Designing a minibinder for L-2-amino-thiazoline-4-carboxylic acid hydrolase

A phenylalanine on one of the target's helices is the landmark of this site, a meeting point for separate stretches of the binder. The target is L-2-amino-thiazoline-4-carboxylic acid hydrolase from the TACK group, and the binder has 83 residues. All structures and effects on binding described here come from computation, not from laboratory measurement.

Target sequence: MGGKRIEVEEIPVEKKWRRLLNVCMDYYHTWREVVKEEFGYEKANELEIKWGKKLGEKTAEIYRKVGWIKPDDLSSLAKALVISMRILNEDCEALEEDKNKIRIVHYHCPEYDEYEKRGVPGGCMNKCFAWYVATIQGINPQIKVEFSKTFPKDGVCEITMHMKR

Starting binder: MKTFFFDVEDYGSMESPRQAFLDFLKEAAEEAEEEGNLEEAEELEELIEAYQQDVKDNYARFNMGSIGYYISEAHDILEKHDN

This is the structural model for those sequences.
Amino acid sequence: MGGKRIEVEEIPVEKKWRRLLNVCMDYYHTWREVVKEEFGYEKANELEIKWGKKLGEKTAEIYRKVGWIKPDDLSSLAKALVISMRILNEDCEALEEDKNKIRIVHYHCPEYDEYEKRGVPGGCMNKCFAWYVATIQGINPQIKVEFSKTFPKDGVCEITMHMKR
Amino acid sequence: MKTFFFDVEDYGSMESPRQAFLDFLKEAAEEAEEEGNLEEAEELEELIEAYQQDVKDNYARFNMGSIGYYISEAHDILEKHDN
Repeated sequence: MGGKRIEVEEIPVEKKWRRLLNVCMDYYHTWREVVKEEFGYEKANELEIKWGKKLGEKTAEIYRKVGWIKPDDLSSLAKALVISMRILNEDCEALEEDKNKIRIVHYHCPEYDEYEKRGVPGGCMNKCFAWYVATIQGINPQIKVEFSKTFPKDGVCEITMHMKR
Repeated sequence: MKTFFFDVEDYGSMESPRQAFLDFLKEAAEEAEEEGNLEEAEELEELIEAYQQDVKDNYARFNMGSIGYYISEAHDILEKHDN
């Protein structure tokens, strides 16, 4: 085969990660906007909720498969959740109030900013709340999930897992 | 303090979270009134009216972030009167 190889410089892994995040956002939001244009906001909201629920179910399946999550160990689940969200460049942490009550606080979320920029402030919660609830209850259906603060009003999002024995 | 919990079994459409939260607000207002916390009950009833009006006025664009705003408002009312 003829042809001369075009030399292409390597990109540092952190820059690859940042660009991949933007590509993922564009992939999702382009599809979401096509759905909205074709079927309207109400259908798009409904499908985002279903999308988030399906993704959360898949996330729970993955957590079970890798074996690092124990259904009655709230701390292990909180760690997995924070790691997963920090991979997406979310500024968050888990705060343990006691072994049966852990609060996850989001100080900054690129998804919230992206939805706001695209003219649908708070739309991220269609998929985020569904994902959170489906993931957590996919691990242990006895865990109750509370949302107490959200970015539109409070400048943070707070999610609390309540375990009852 | 009365707390609203999300349940994956209620997720199937936008209508289920909307109704579940409305039911929670109504129950919280009734409970506050039964306990003699009349200021709390009035604040929750005002929030219910605002929530229902917002759903009507913005039906097509009303999303979970919209519900999240009212969840935070309700949390503030409940926390303020939690003794």

That landmark is Phe129. Around it, the binder's early loop meets a target strand and helices, while its second and third helices cover neighbouring surface. Each variant makes one mutation in the incumbent, the best design so far.

Variant 1. Does mutating glycine 68 to arginine improve, impair or maintain binding? Prediction: it likely impairs it severely. Gly68, in the binder's third helix, just grazes the target's Phe129 and Thr150. With arginine there, the binder cannot be placed reliably on the target. Glycine may be what lets the helix lie so close, leaving no room for a long, charged side chain.

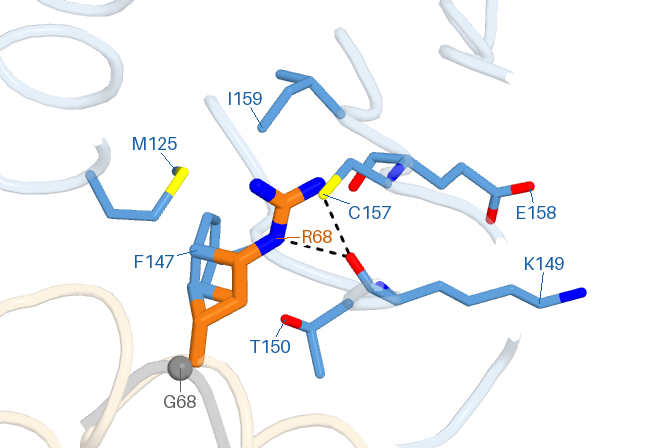
Glycine 68 to arginine near target Met125, Phe147, Lys149 and Thr150, with the old side chain gray, the new one orange and target residues blue. Only one of the repeated predictions is pictured each time, with dashes for its possible hydrogen bonds; the text follows the consensus of the predictions, so the two can differ.

Variant 2. Suppose someone claims that changing glycine 12 to asparagine makes a better binder: do you agree? Prediction: agree, it binds better. In the binder's early loop, Gly12 only brushes the target's Glu46 and Lys50. Asn12 hydrogen-bonds to target Lys53, and binder Tyr11 now rests against that lysine too, although binder Phe6 loses touch with Phe129. An amide is a natural partner for lysine's amino group, which plausibly explains the gain. This variant becomes the incumbent, and Asn12 is carried forward.

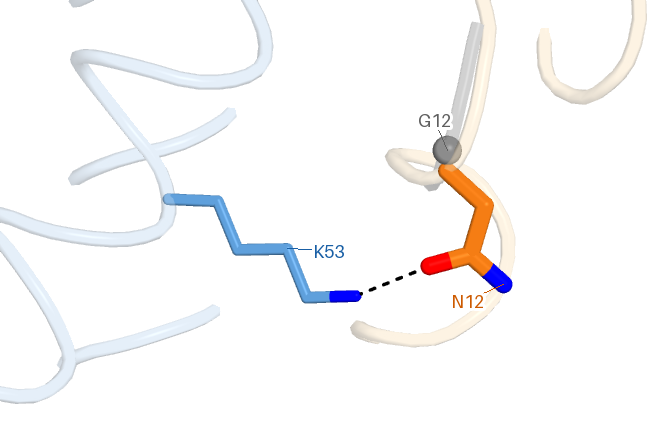
Glycine 12 to asparagine, with target Lys53.

Variant 3. Is the glycine 65 to alanine variant a weaker or stronger partner for the target? Prediction: much weaker, it appears. Gly65, in the third helix, forms a backbone-to-backbone hydrogen bond with target Gly122. Alanine presses against Gly122 and Met125, but that bond disappears, as does the contact between binder Tyr11 and target Lys53. Even a methyl group seems enough to hold the two backbones apart.

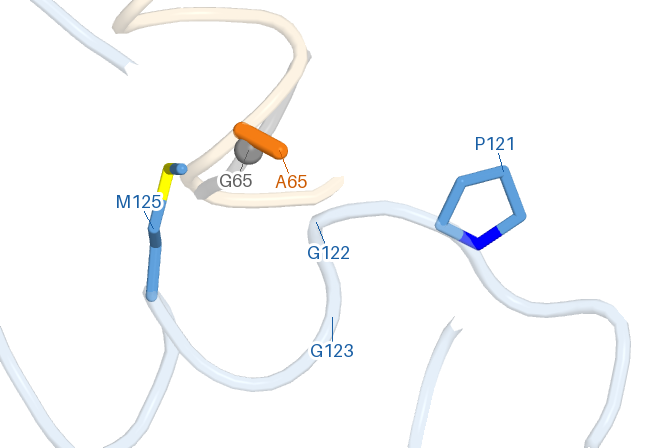
Glycine 65 to alanine, with target Pro121, Gly122, Gly123 and Met125.

Variant 4. Will phenylalanine 62 to methionine improve, impair or maintain binding? Prediction: it likely impairs it. In the loop between the binder's second and third helices, either residue hydrogen-bonds to target Asn45 through its backbone. Binder Asn63 gains contact with target Gly123, while Tyr11 slips off Lys53. The contacts at position 62 do not explain the decline; perhaps the ring supports the binder's own shape.

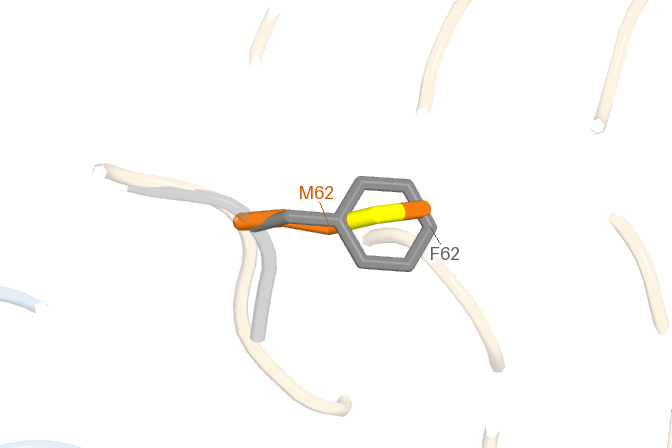
Phenylalanine 62 to methionine, with no target residue near enough to draw.

Variant 5. Would you agree that serine 72 to valine beats the incumbent? Prediction: disagree; it binds far worse. From the third helix, Ser72 hydrogen-bonds to the target's Lys153 and Asp154. Valine touches Lys149, Thr150 and Lys153 but makes neither bond, and binder His75 shifts from target Ser148 to Glu146. This charged patch apparently suits a small hydroxyl better than a branched hydrocarbon, which is also an awkward fit in a helix.

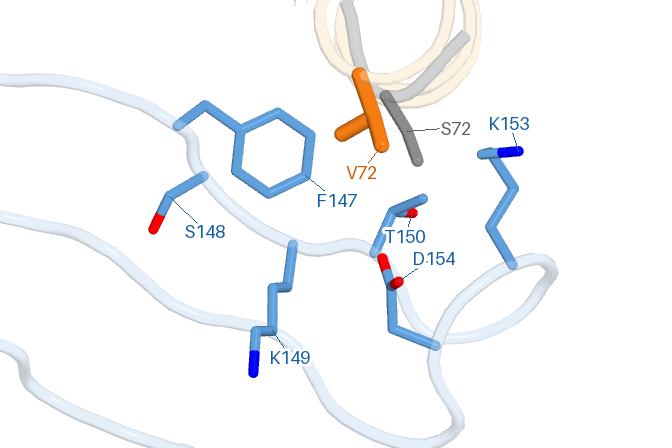
Serine 72 to valine, with target Lys149, Thr150, Lys153 and Asp154.

Variant 6. Does phenylalanine 5 to glutamate give a weaker or stronger partner? Prediction: far weaker, it appears. Phe5, in the early loop, lies across the target's strand residues Lys144, Val145, Glu146 and His162. The glutamate variant has no dependable modelled position on the target. Lys144 might look like an invitation for an acid, but the mutation removes a broad nonpolar face and would bring negative charge near Glu146, and either could be costly.

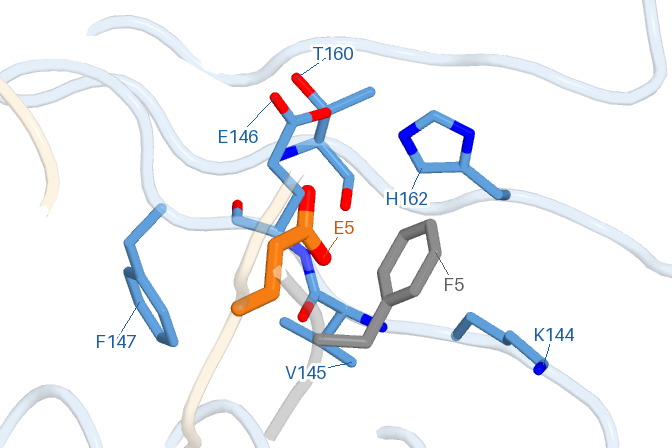
Phenylalanine 5 to glutamate, laid onto the earlier design's pose, with target Lys144, Val145, Glu146 and His162.

Variant 7. What is your estimate for arginine 61 to glutamate: improved, impaired or maintained binding? Prediction: likely impaired. Arg61, in the second helix, leans on target Tyr41 and hydrogen-bonds both to it and to the backbone of Gly119. Glutamate still touches Tyr41 but loses both bonds, and binder Tyr11 leaves target Lys53. The position probably needs arginine's reach and its ability to donate hydrogen bonds.

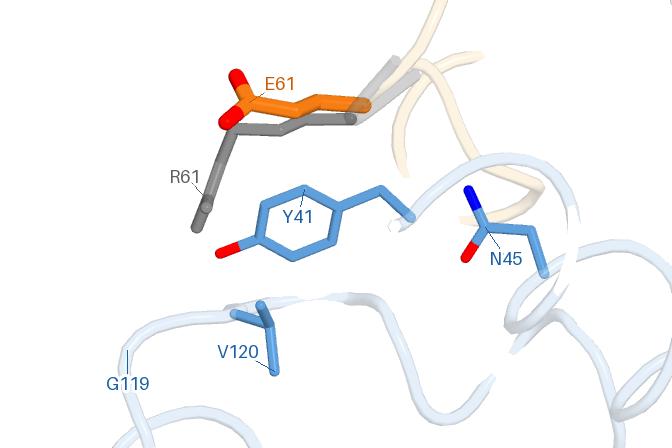
Arginine 61 to glutamate, with target Tyr41, Asn45, Gly119 and Val120.

Variant 8. The claim is that tyrosine 59 to histidine makes a better binder; agree or disagree? Prediction: disagree; it is about equal. Tyr59, also in the second helix, sits against target Glu42 and hydrogen-bonds to it. Histidine makes only glancing contact, while the backbone of binder Ala60 gains a hydrogen bond to target Asn45. Either the tyrosine's bond contributes little or the new one offsets its loss. The incumbent keeps Tyr59.

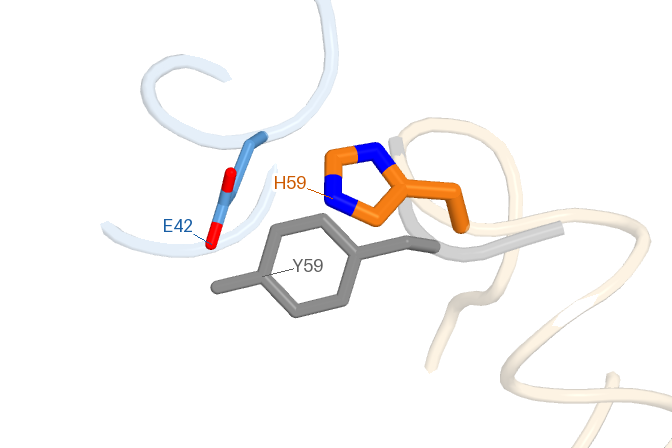
Tyrosine 59 to histidine, with target Glu42.

Variant 9. Is the methionine 64 to phenylalanine variant the weaker or the stronger partner? Prediction: weaker by a wide margin, it appears. Met64, in the third helix, nestles among the target's Ile49, Met125, Asn126 and Phe129. Phenylalanine keeps the backbone hydrogen bond to Asn126 and most of these neighbours, but not Ile49. Binder Tyr11 also loses Lys53 and Phe129, though binder Phe6 regains the latter. A rigid ring probably cannot follow this surface as flexible methionine does.

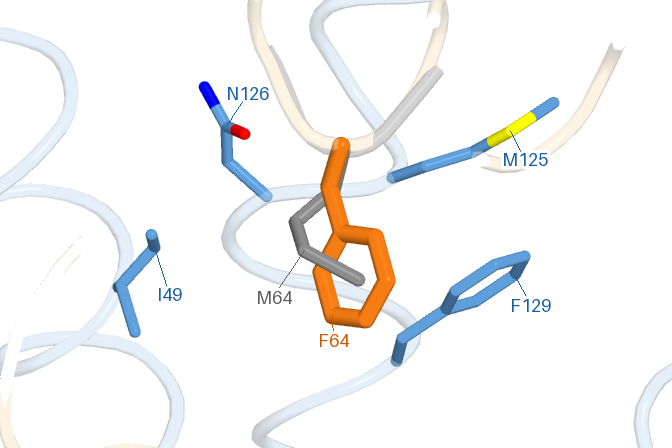
Methionine 64 to phenylalanine, with target Ile49, Met125, Asn126 and Phe129.

Variant 10. Should tyrosine 59 to phenylalanine improve, impair or maintain binding? Prediction: it likely maintains it. The binder's ring stays against target Glu42, and only the hydrogen bond goes. As with histidine, losing that bond has no evident cost, suggesting that the hydroxyl is dispensable. The incumbent stands.

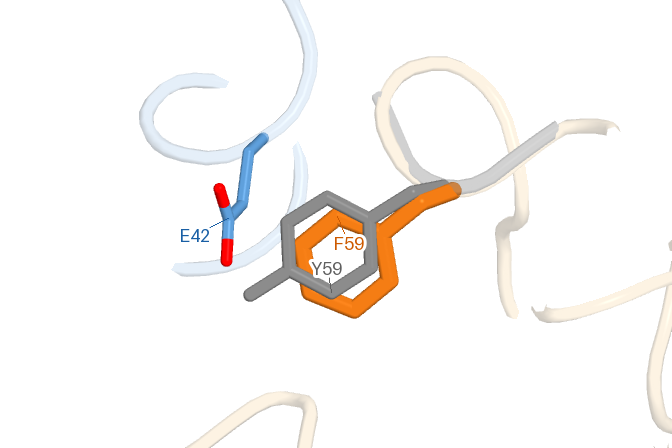
Tyrosine 59 to phenylalanine, with target Glu42.

Variant 11. Do you accept the claim that phenylalanine 4 to serine improves on the incumbent? Prediction: no; it binds far worse. Both residues merely skim the target's Val145 and Glu146, and the backbone of binder Gly68 even gains a hydrogen bond to target Thr150. These contacts do not account for so large a drop. The ring may instead help hold the early loop in shape.

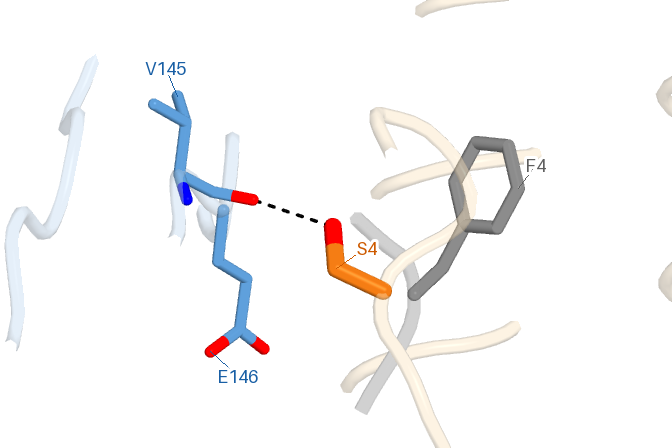
Phenylalanine 4 to serine, with target Val145 and Glu146.

Variant 12. Does tyrosine 59 to asparagine make a weaker or stronger partner? Prediction: weaker, it appears. Asn59 makes no lasting contact with the target. Binder Ala60 trades its backbone hydrogen bond with target Glu42 for one with Asn45, and Tyr11 loses Lys53. Since histidine and phenylalanine are tolerated, an aromatic ring may be what keeps this part of the helix seated.

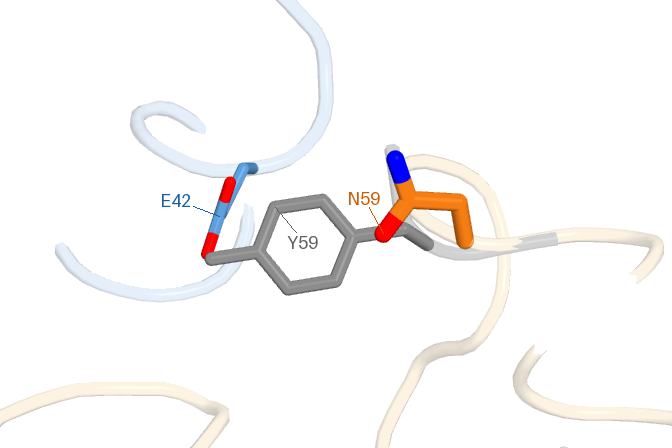
Tyrosine 59 to asparagine, with target Glu42.

Variant 13. Is binding improved, impaired or maintained by phenylalanine 62 to leucine? Prediction: likely impaired, and badly. The backbone hydrogen bond to target Asn45 survives, and binder Phe6 regains target Phe129, so again the contacts offer no explanation. Methionine and leucine both fall short, hinting that the binder's loop needs the ring's shape as well as its nonpolar character.

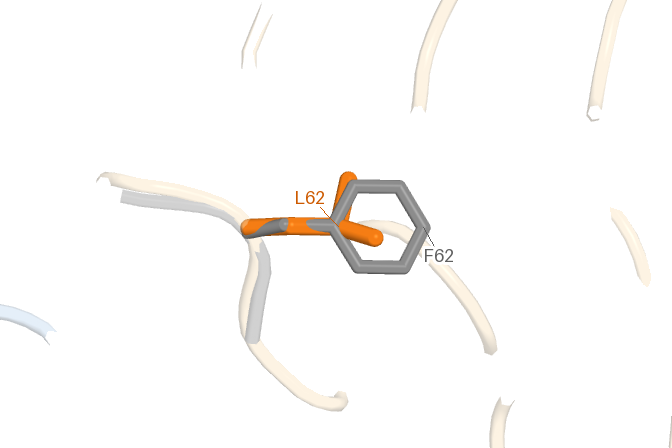
Phenylalanine 62 to leucine, with no target residue within drawing range.

Variant 14. Arginine 61 to phenylalanine gives a better binder: agree or disagree? Prediction: disagree; it binds far worse. The modelled complex no longer has a trustworthy arrangement. A ring could in principle stack with target Tyr41, but it cannot replace arginine's hydrogen bonds to that residue and Gly119. Together with the glutamate variant, this suggests that those bonds matter.

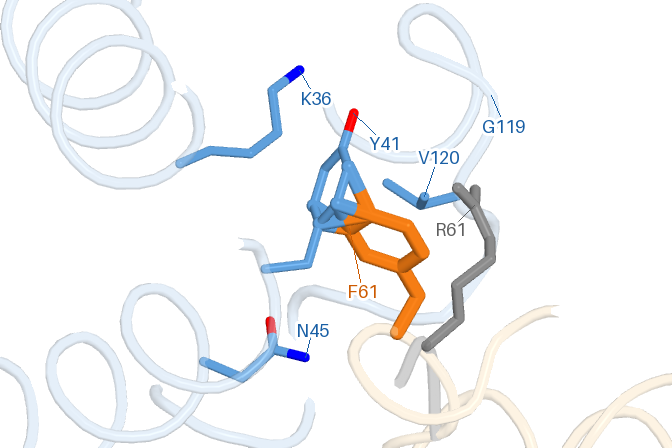
Arginine 61 to phenylalanine, with target Lys36, Tyr41, Asn45, Gly119 and Val120.

Variant 15. Is the tyrosine 11 to phenylalanine variant a weaker or stronger partner? Prediction: stronger, it appears. From the early loop, either ring lies among the target's Ile49, Lys53, Phe129, Ala130 and Val133. This largely nonpolar pocket plausibly prefers a ring with no hydroxyl to bury. Binder Phe6 also regains Phe129, though that happens in some poorer variants too. This variant becomes the incumbent.

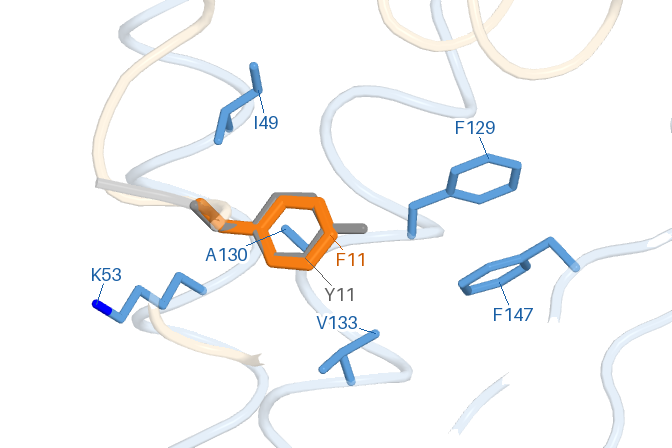
Tyrosine 11 to phenylalanine, with target Ile49, Lys53, Phe129, Ala130 and Val133.

The best design overall combines glycine 12 to asparagine with tyrosine 11 to phenylalanine. It is predicted to bind far better than the starting binder, with a confidently modelled interface.

Final binder: MKTFFFDVEDFNSMESPRQAFLDFLKEAAEEAEEEGNLEEAEELEELIEAYQQDVKDNYARFNMGSIGYYISEAHDILEKHDN

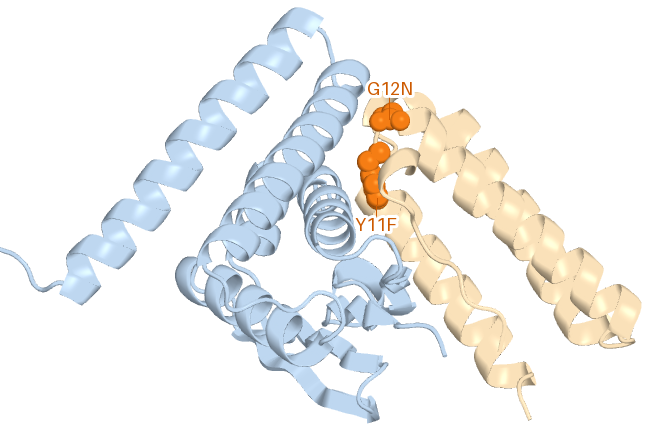
The final complex, with the target pale blue, the binder pale orange and the side chains that differ from the start as orange spheres.

For this target, the predictions favor a closely fitted nonpolar core around its Ile49 and Phe129, supplied by the binder's Phe11 and flexible Met64, with binder Phe5 covering the strands near target Val145 and His162. Around that core they favor specific polar partners on the binder: Asn12 for target Lys53, Arg61 for Tyr41 and the Gly119 backbone, and Ser72 for Lys153 and Asp154. Binder position 59 accepts each aromatic ring tried, and phenylalanine is preferred at 4 and 62 despite little side-chain contact with the target.

The predictions favor keeping glycine at binder positions 65 and 68, where the third helix runs close to the target. They argue against an acid at 5 or 61, phenylalanine at 61 or 64, and giving up the hydrogen bonds at 72 for nonpolar contact.